The target is the serine/threonine phosphatase Stp from Bacillota.

Target sequence: MQAEALSHTGLVRPGNEDYFILDVERGLLAVADGMGGHQAGEVASQLALRALADKLFNGPEGEPLPRLLAAAAFANEVVYRSSLSSQEREGMGTTMTAVWVTGSRAYLTHIGDSRAYLFRDGQLQVLTDDHSYVGELVRRGGLTAEEARLHPRRNILTRALGTEVRVEIDSRELELKTGDRLLLCTDGLYEVIPDAELASILGENLSLAATARKLLDLALERGGPDNITVVLGLYD

Starting minibinder sequence: RREEFEEFKEKFEDFLKEMEDSEVKILILMFLFQIIEDADEADEIYDNFDFDGLTPDNFDDVADELMDEFGLDD

All structures and binding effects here are computed predictions, not experimental measurements.

## Design 1: Glu23 and Asp47

If you change the binder's glutamate 23 to glutamine and aspartate 47 to asparagine, predicted binding goes down. Both acids form salt bridges to the target, Glu23 with Lys55 and Asp47 with Arg50. The amides only touch target Phe74 and hydrogen-bond to Arg50, respectively, suggesting that at least one charge matters. The starting sequence remains the baseline.

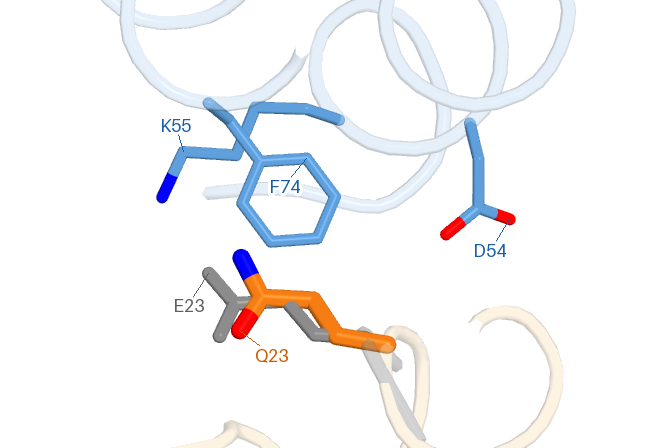
Glutamate 23 (gray) to glutamine (orange), with target Asp54, Lys55 and Phe74 (blue). Only one of the repeated predictions is pictured each time, with dashes for its possible hydrogen bonds; the discussion ignores those that don't recur across predictions.

## Design 2: Phe15 and Gln34

After phenylalanine 15 to arginine and glutamine 34 to tryptophan, the modelled interface is far less stable, and the binder cannot be placed reliably. In the baseline, Phe15 rests against target Glu77, Val78 and Arg81, while Gln34 only grazes the surface. A positive charge beside Arg81 is a plausible culprit, though the tryptophan could contribute.

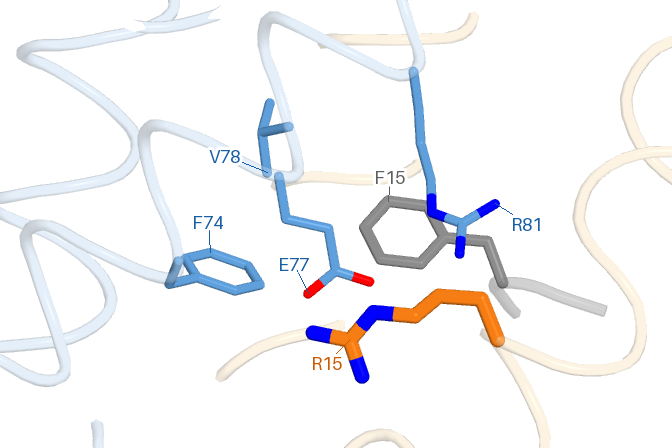
Phenylalanine 15 to arginine, with target Phe74, Glu77, Val78 and Arg81.

## Design 3: Glu20 and Glu23

With glutamate 20 to methionine and glutamate 23 to valine, the binder is predicted to fall far short of the baseline. No dependable binding mode emerges. Glu20 hardly reaches target Pro60, so losing Glu23's salt bridge to target Lys55 seems the likelier cause.

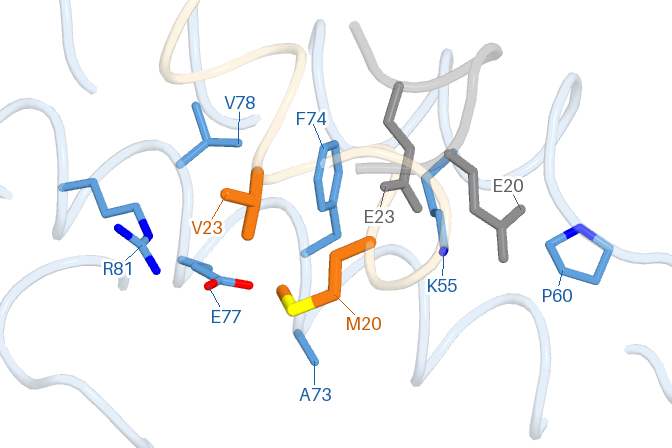
Glutamate 20 to methionine and glutamate 23 to valine, overlaid on the baseline pose near target Lys55, Pro60 and Phe74.

## Design 4: Phe15 and Ile26

Changing phenylalanine 15 to glutamine and isoleucine 26 to phenylalanine severely compromises predicted affinity and leaves the docking uncertain. Ile26, on the binder's second helix, nestles among target Leu47, Arg50, Ala51, Phe74 and Val78. A ring may overfill this largely hydrophobic patch, but Phe15's aromatic surface disappears at the same time.

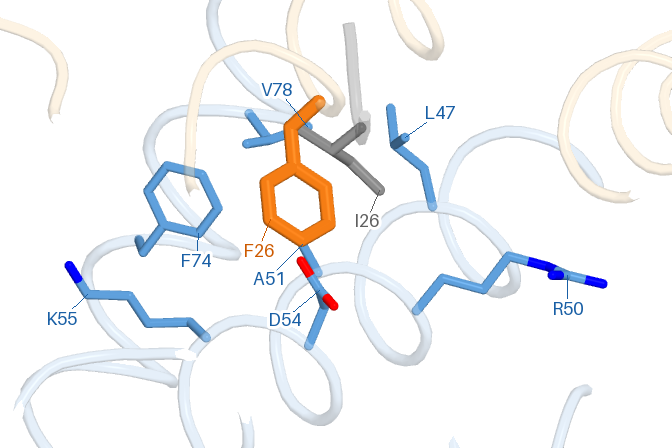
Isoleucine 26 to phenylalanine, with target Leu47, Arg50, Ala51, Phe74 and Val78.

## Design 5: Tyr46

Built from the baseline, the tyrosine 46 to glutamine variant is predicted to be a much weaker binder. Tyr46, on the third helix, lies against target Arg50 and hydrogen-bonds to Asp54. Glutamine probably lacks the reach and flat surface for that job, although there is no trustworthy complex to inspect.

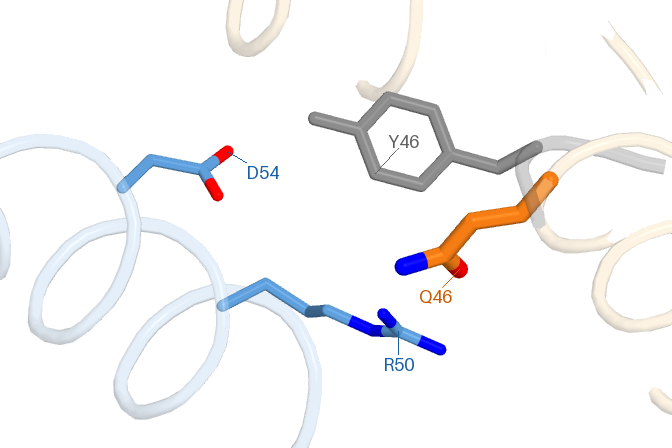
Tyrosine 46 to glutamine, overlaid on the baseline pose beside target Arg50 and Asp54.

## Design 6: Gln34

If you change glutamine 34 to glutamate, predicted binding goes up. Gln34 merely brushes target Ser85 and Arg89, whereas Glu34 hydrogen-bonds to Ser85. A carboxylate is a better acceptor and may also suit the nearby arginine's charge. This becomes the baseline.

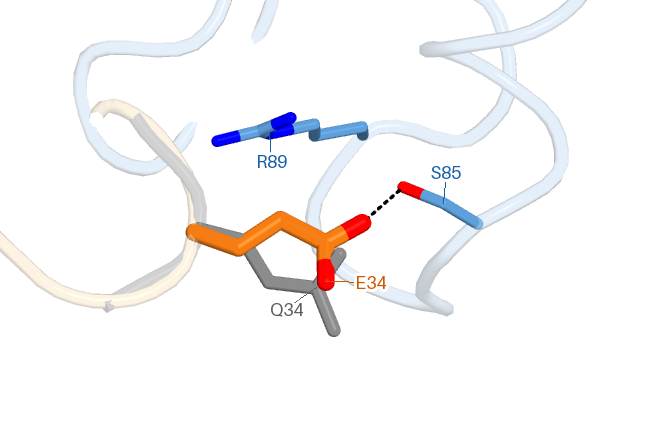
Glutamine 34 to glutamate, with target Ser85 and Arg89.

## Design 7: Phe12 and Ser22

After phenylalanine 12 to asparagine and serine 22 to leucine, the interface is predicted to be less stable. Asn12 gives up nearly all of Phe12's contact with target Arg81 and Ser85. Leu22 still touches target Asn58 but lacks serine's hydroxyl for bonding to its backbone. Binder Lys25 also loses its salt bridge to target Asp54, so several causes are possible.

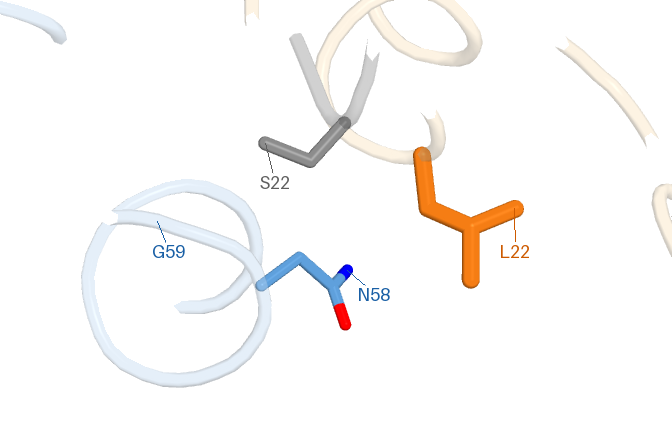
Serine 22 to leucine, with target Asn58 and Gly59.

## Design 8: Ala39 and Asp43

With alanine 39 to proline and aspartate 43 to leucine, the binder outperforms the baseline in the predictions. Ala39 touches only target Glu42, while proline adds Gln39 and Val43. Leu43 trades aspartate's hydrogen bond to target Tyr19 and salt bridge to Arg50 for packing against both, and keeps contact with Gln46. Broader packing apparently outweighs the polar losses, and both substitutions carry forward.

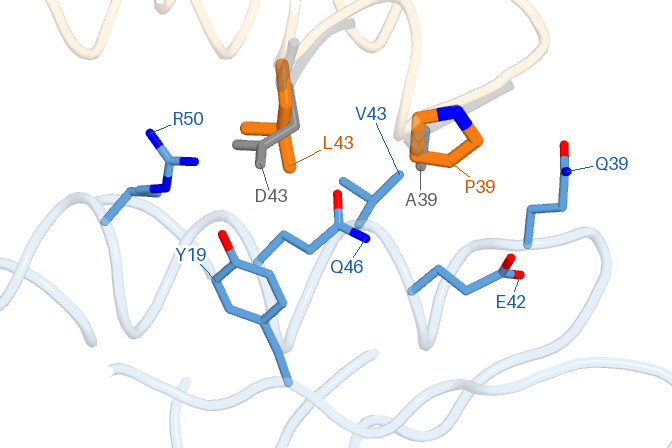
Alanine 39 to proline and aspartate 43 to leucine, with target Tyr19, Gln39, Glu42, Val43, Gln46 and Arg50.

## Design 9: Phe12 and Phe33

Changing phenylalanine 12 to glutamine and phenylalanine 33 to tyrosine boosts predicted affinity. Gln12 replaces aromatic packing with a hydrogen bond to target Arg81. Tyr33 keeps a ring against target Val43 and Leu47 and adds a hydrogen bond to Gln46.

Nearby, binder Asp14 and Asp40 engage Arg81 and Gln46, respectively, while binder Lys11 and Glu34 lose their hydrogen bonds to target Ser85. The new polar network may explain the gain, though neither substitution is isolated. Both join the baseline.

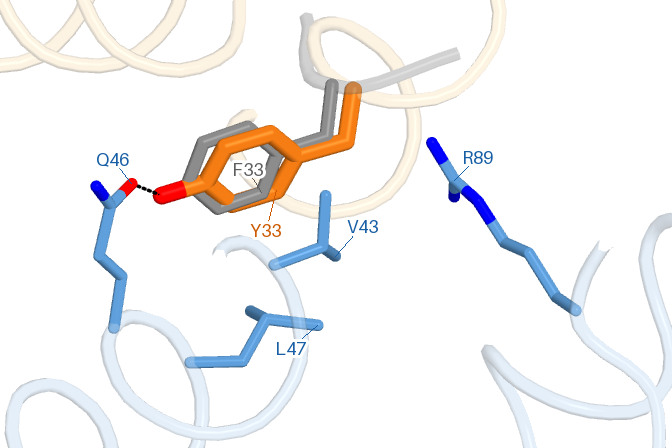
Phenylalanine 33 to tyrosine, with target Val43, Gln46, Leu47 and Arg89.

## Design 10: Tyr33 and Glu37

The variant with tyrosine 33 to lysine and glutamate 37 to arginine is expected to bind more weakly than the baseline. Lys33 retains tyrosine's partners, and either residue at 37 just skims target Gln39, so local contacts explain little. Binder Ile26 and Pro39 lose touch with target Leu47 and Val43, respectively, hinting at a looser fit.

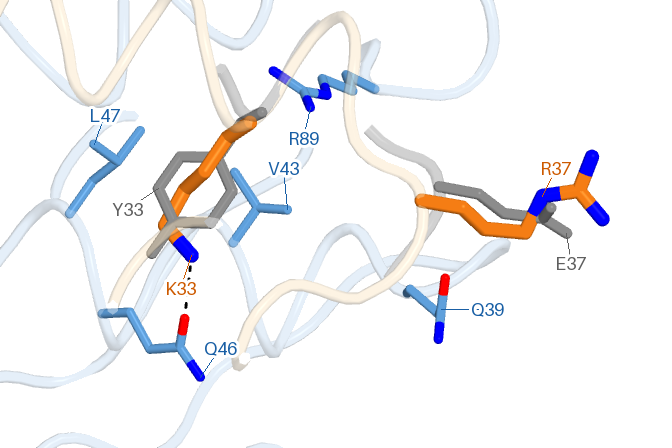
Tyrosine 33 to lysine and glutamate 37 to arginine, with target Gln39, Val43, Gln46, Leu47 and Arg89.

## Design 11: Glu23 and Pro56

If you change glutamate 23 to histidine and proline 56 to lysine, predicted binding stays about flat. His23 gives up the salt bridge to target Lys55 and contact with Phe74, and binder Tyr46 loses its bond to target Asp54. Histidine perhaps compensates by hydrogen-bonding to Asp54 itself and touching Asn58. Position 56, in a loop, makes no lasting target contact. Neither substitution is kept.

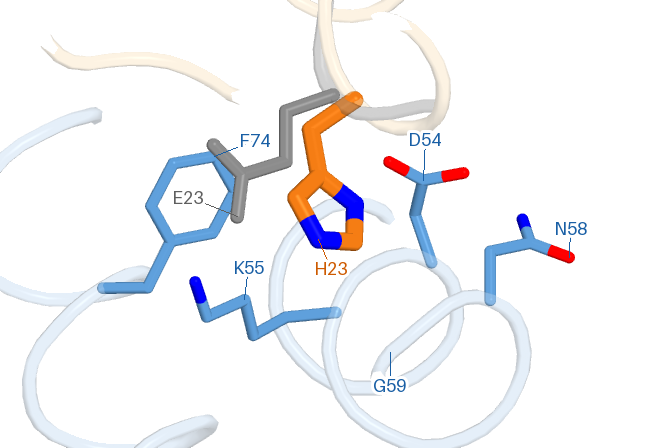
Glutamate 23 to histidine, with target Asp54, Lys55, Asn58 and Phe74.

## Design 12: Leu43 and Tyr46

After leucine 43 to isoleucine and tyrosine 46 to histidine, the computed interface is less stable. Ile43 still meets target Gln46 and Arg50 but misses Tyr19, and His46 loses the hydrogen bond to target Asp54 with nothing in its place. Both side chains may lack the necessary reach.

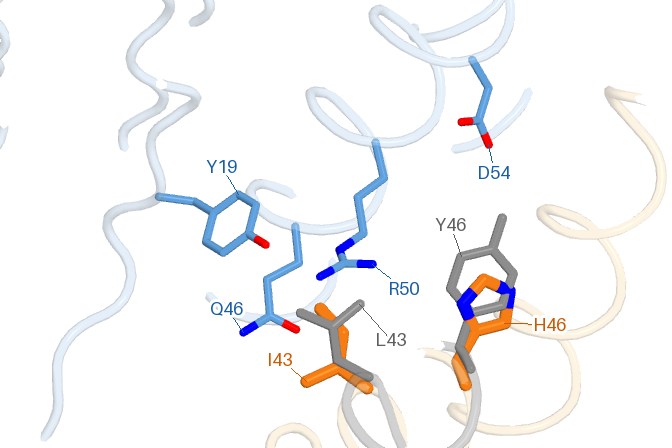
Leucine 43 to isoleucine and tyrosine 46 to histidine, with target Tyr19, Gln46, Arg50 and Asp54.

## Design 13: Glu23

With glutamate 23 to histidine alone, the binder is predicted to underperform the baseline. The salt bridge to target Lys55 and Tyr46's bond to target Asp54 vanish again, and this time histidine makes no bond to Asp54. That could account for the difference from design 11, but the contacts don't show why binder Lys56 would matter.

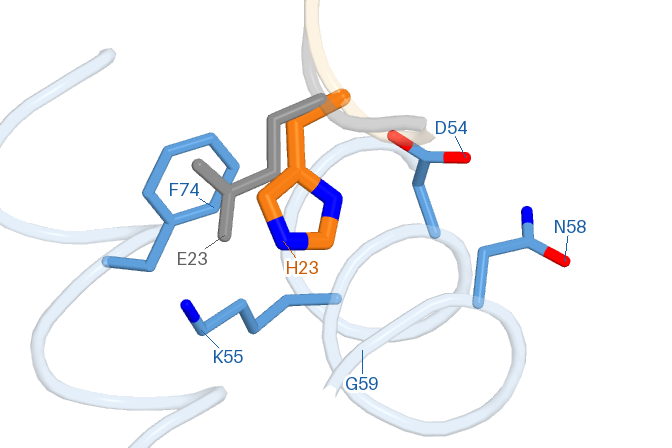
Glutamate 23 to histidine, with target Asp54, Lys55, Asn58, Gly59 and Phe74.

## Design 14: Asn48 and Asp68

Changing asparagine 48 to aspartate and aspartate 68 to glutamate leaves predicted affinity essentially intact. These positions, on the binder's third and fourth helices, have no consistent target contact before or after. The baseline stays.

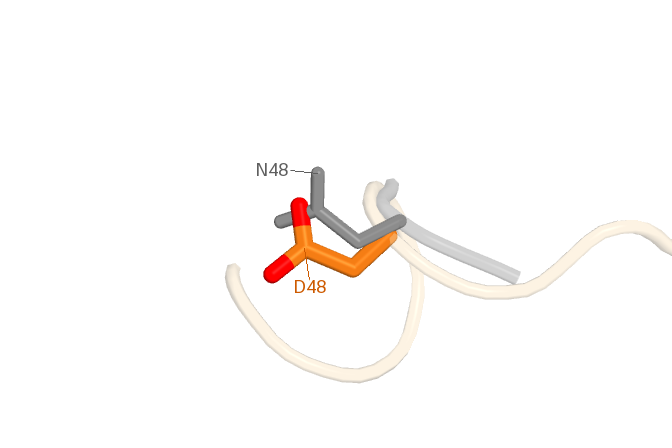
Asparagine 48 to aspartate, with no target residue close enough to draw.

## Design 15: Lys25 and Leu43

The variant with lysine 25 to methionine and leucine 43 to alanine is modelled as weaker than the baseline. Met25 cannot keep lysine's salt bridge to target Asp54. Ala43 loses target Tyr19 and scarcely reaches Gln46 and Arg50. Either the missing charge or the missing bulk could be responsible.

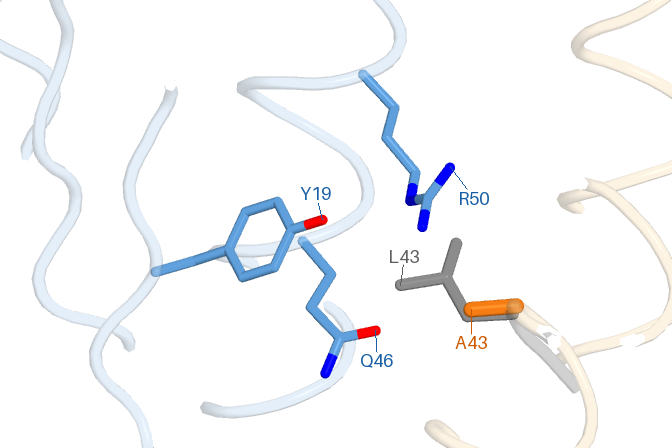
Leucine 43 to alanine, with target Tyr19, Gln46 and Arg50.

## Design 16: Leu43 and Tyr46

If you change leucine 43 to phenylalanine and tyrosine 46 to aspartate, predicted binding drops sharply. Phe43 keeps leucine's partners, while Asp46 swaps the hydrogen bond to target Asp54 for a salt bridge with Arg50. Binder Met30 and Asp40 also lose contacts with target Arg81 and Gln46, respectively. Design 5 makes losing tyrosine the leading suspect, and an acid near Asp54 may compound it.

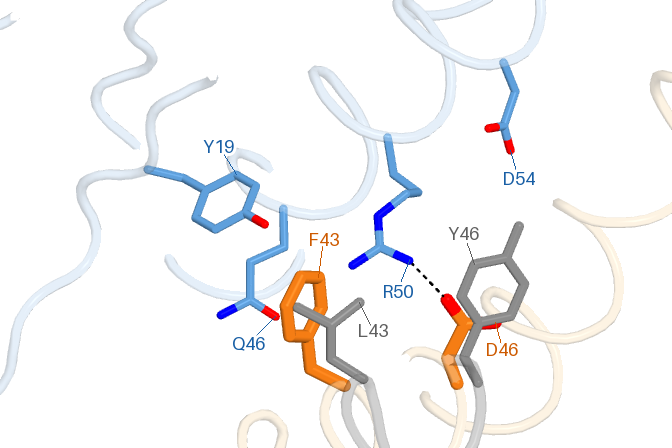
Leucine 43 to phenylalanine and tyrosine 46 to aspartate, with target Tyr19, Gln46, Arg50 and Asp54.

## Design 17: Lys17

After lysine 17 to glutamate, the modelled interface is about as stable as before. Neither side chain on the binder's first helix steadily engages the target, which probably explains why the charge reversal is tolerated. It is not carried forward.

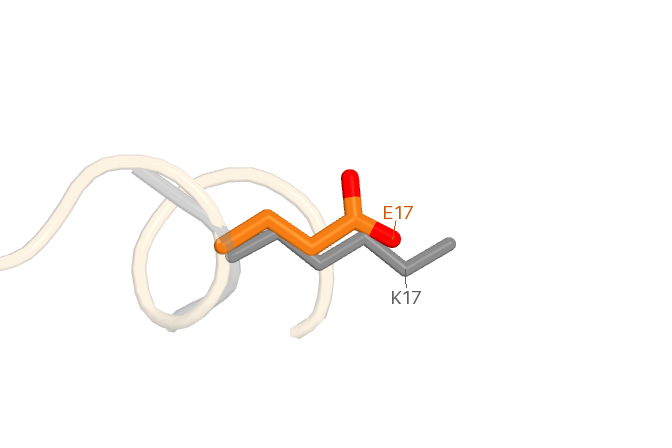
Lysine 17 to glutamate, with no target residue close enough to draw.

## What the predictions favor

Design 9 is the best overall and is predicted to bind far better than the start. It combines the new Gln12, Tyr33, Glu34, Pro39 and Leu43.

Final sequence: RREEFEEFKEKQEDFLKEMEDSEVKILILMFLYEIIEDPDEALEIYDNFDFDGLTPDNFDDVADELMDEFGLDD

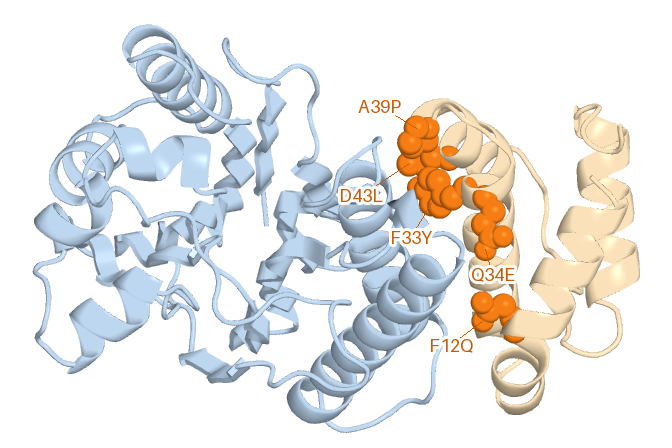
The whole final complex, with the target pale blue, the binder pale orange and side chains that differ from the start as orange spheres.

The predictions favor a hydrophobic center, with binder Phe15, Met19, Ile26, Leu29 and Met30 covering the target patch around Leu47, Phe74 and Val78. Beside it, they favor compact packing from Pro39 and Leu43, and tyrosines at 33 and 46 that reach target Gln46 and Asp54. Support for Tyr46 is especially direct, since most other positions change only in pairs or not at all.

Around the rim, the preferred pattern is complementary charge: binder Asp14, Glu23 and Asp47 face target Arg81, Lys55 and Arg50, and binder Lys25 faces Asp54. Hydrogen-bonding side chains suit binder positions 12 and 22, and glutamate suits 34.

The models argue against replacing Tyr46 and, less cleanly, against removing Phe15's ring, enlarging Ile26, shrinking Leu43 or neutralizing Glu23 and Lys25. A salt bridge alone is no guarantee of predicted affinity: design 8 gives one up at target Arg50 and improves, while design 16 adds one there and fares far worse.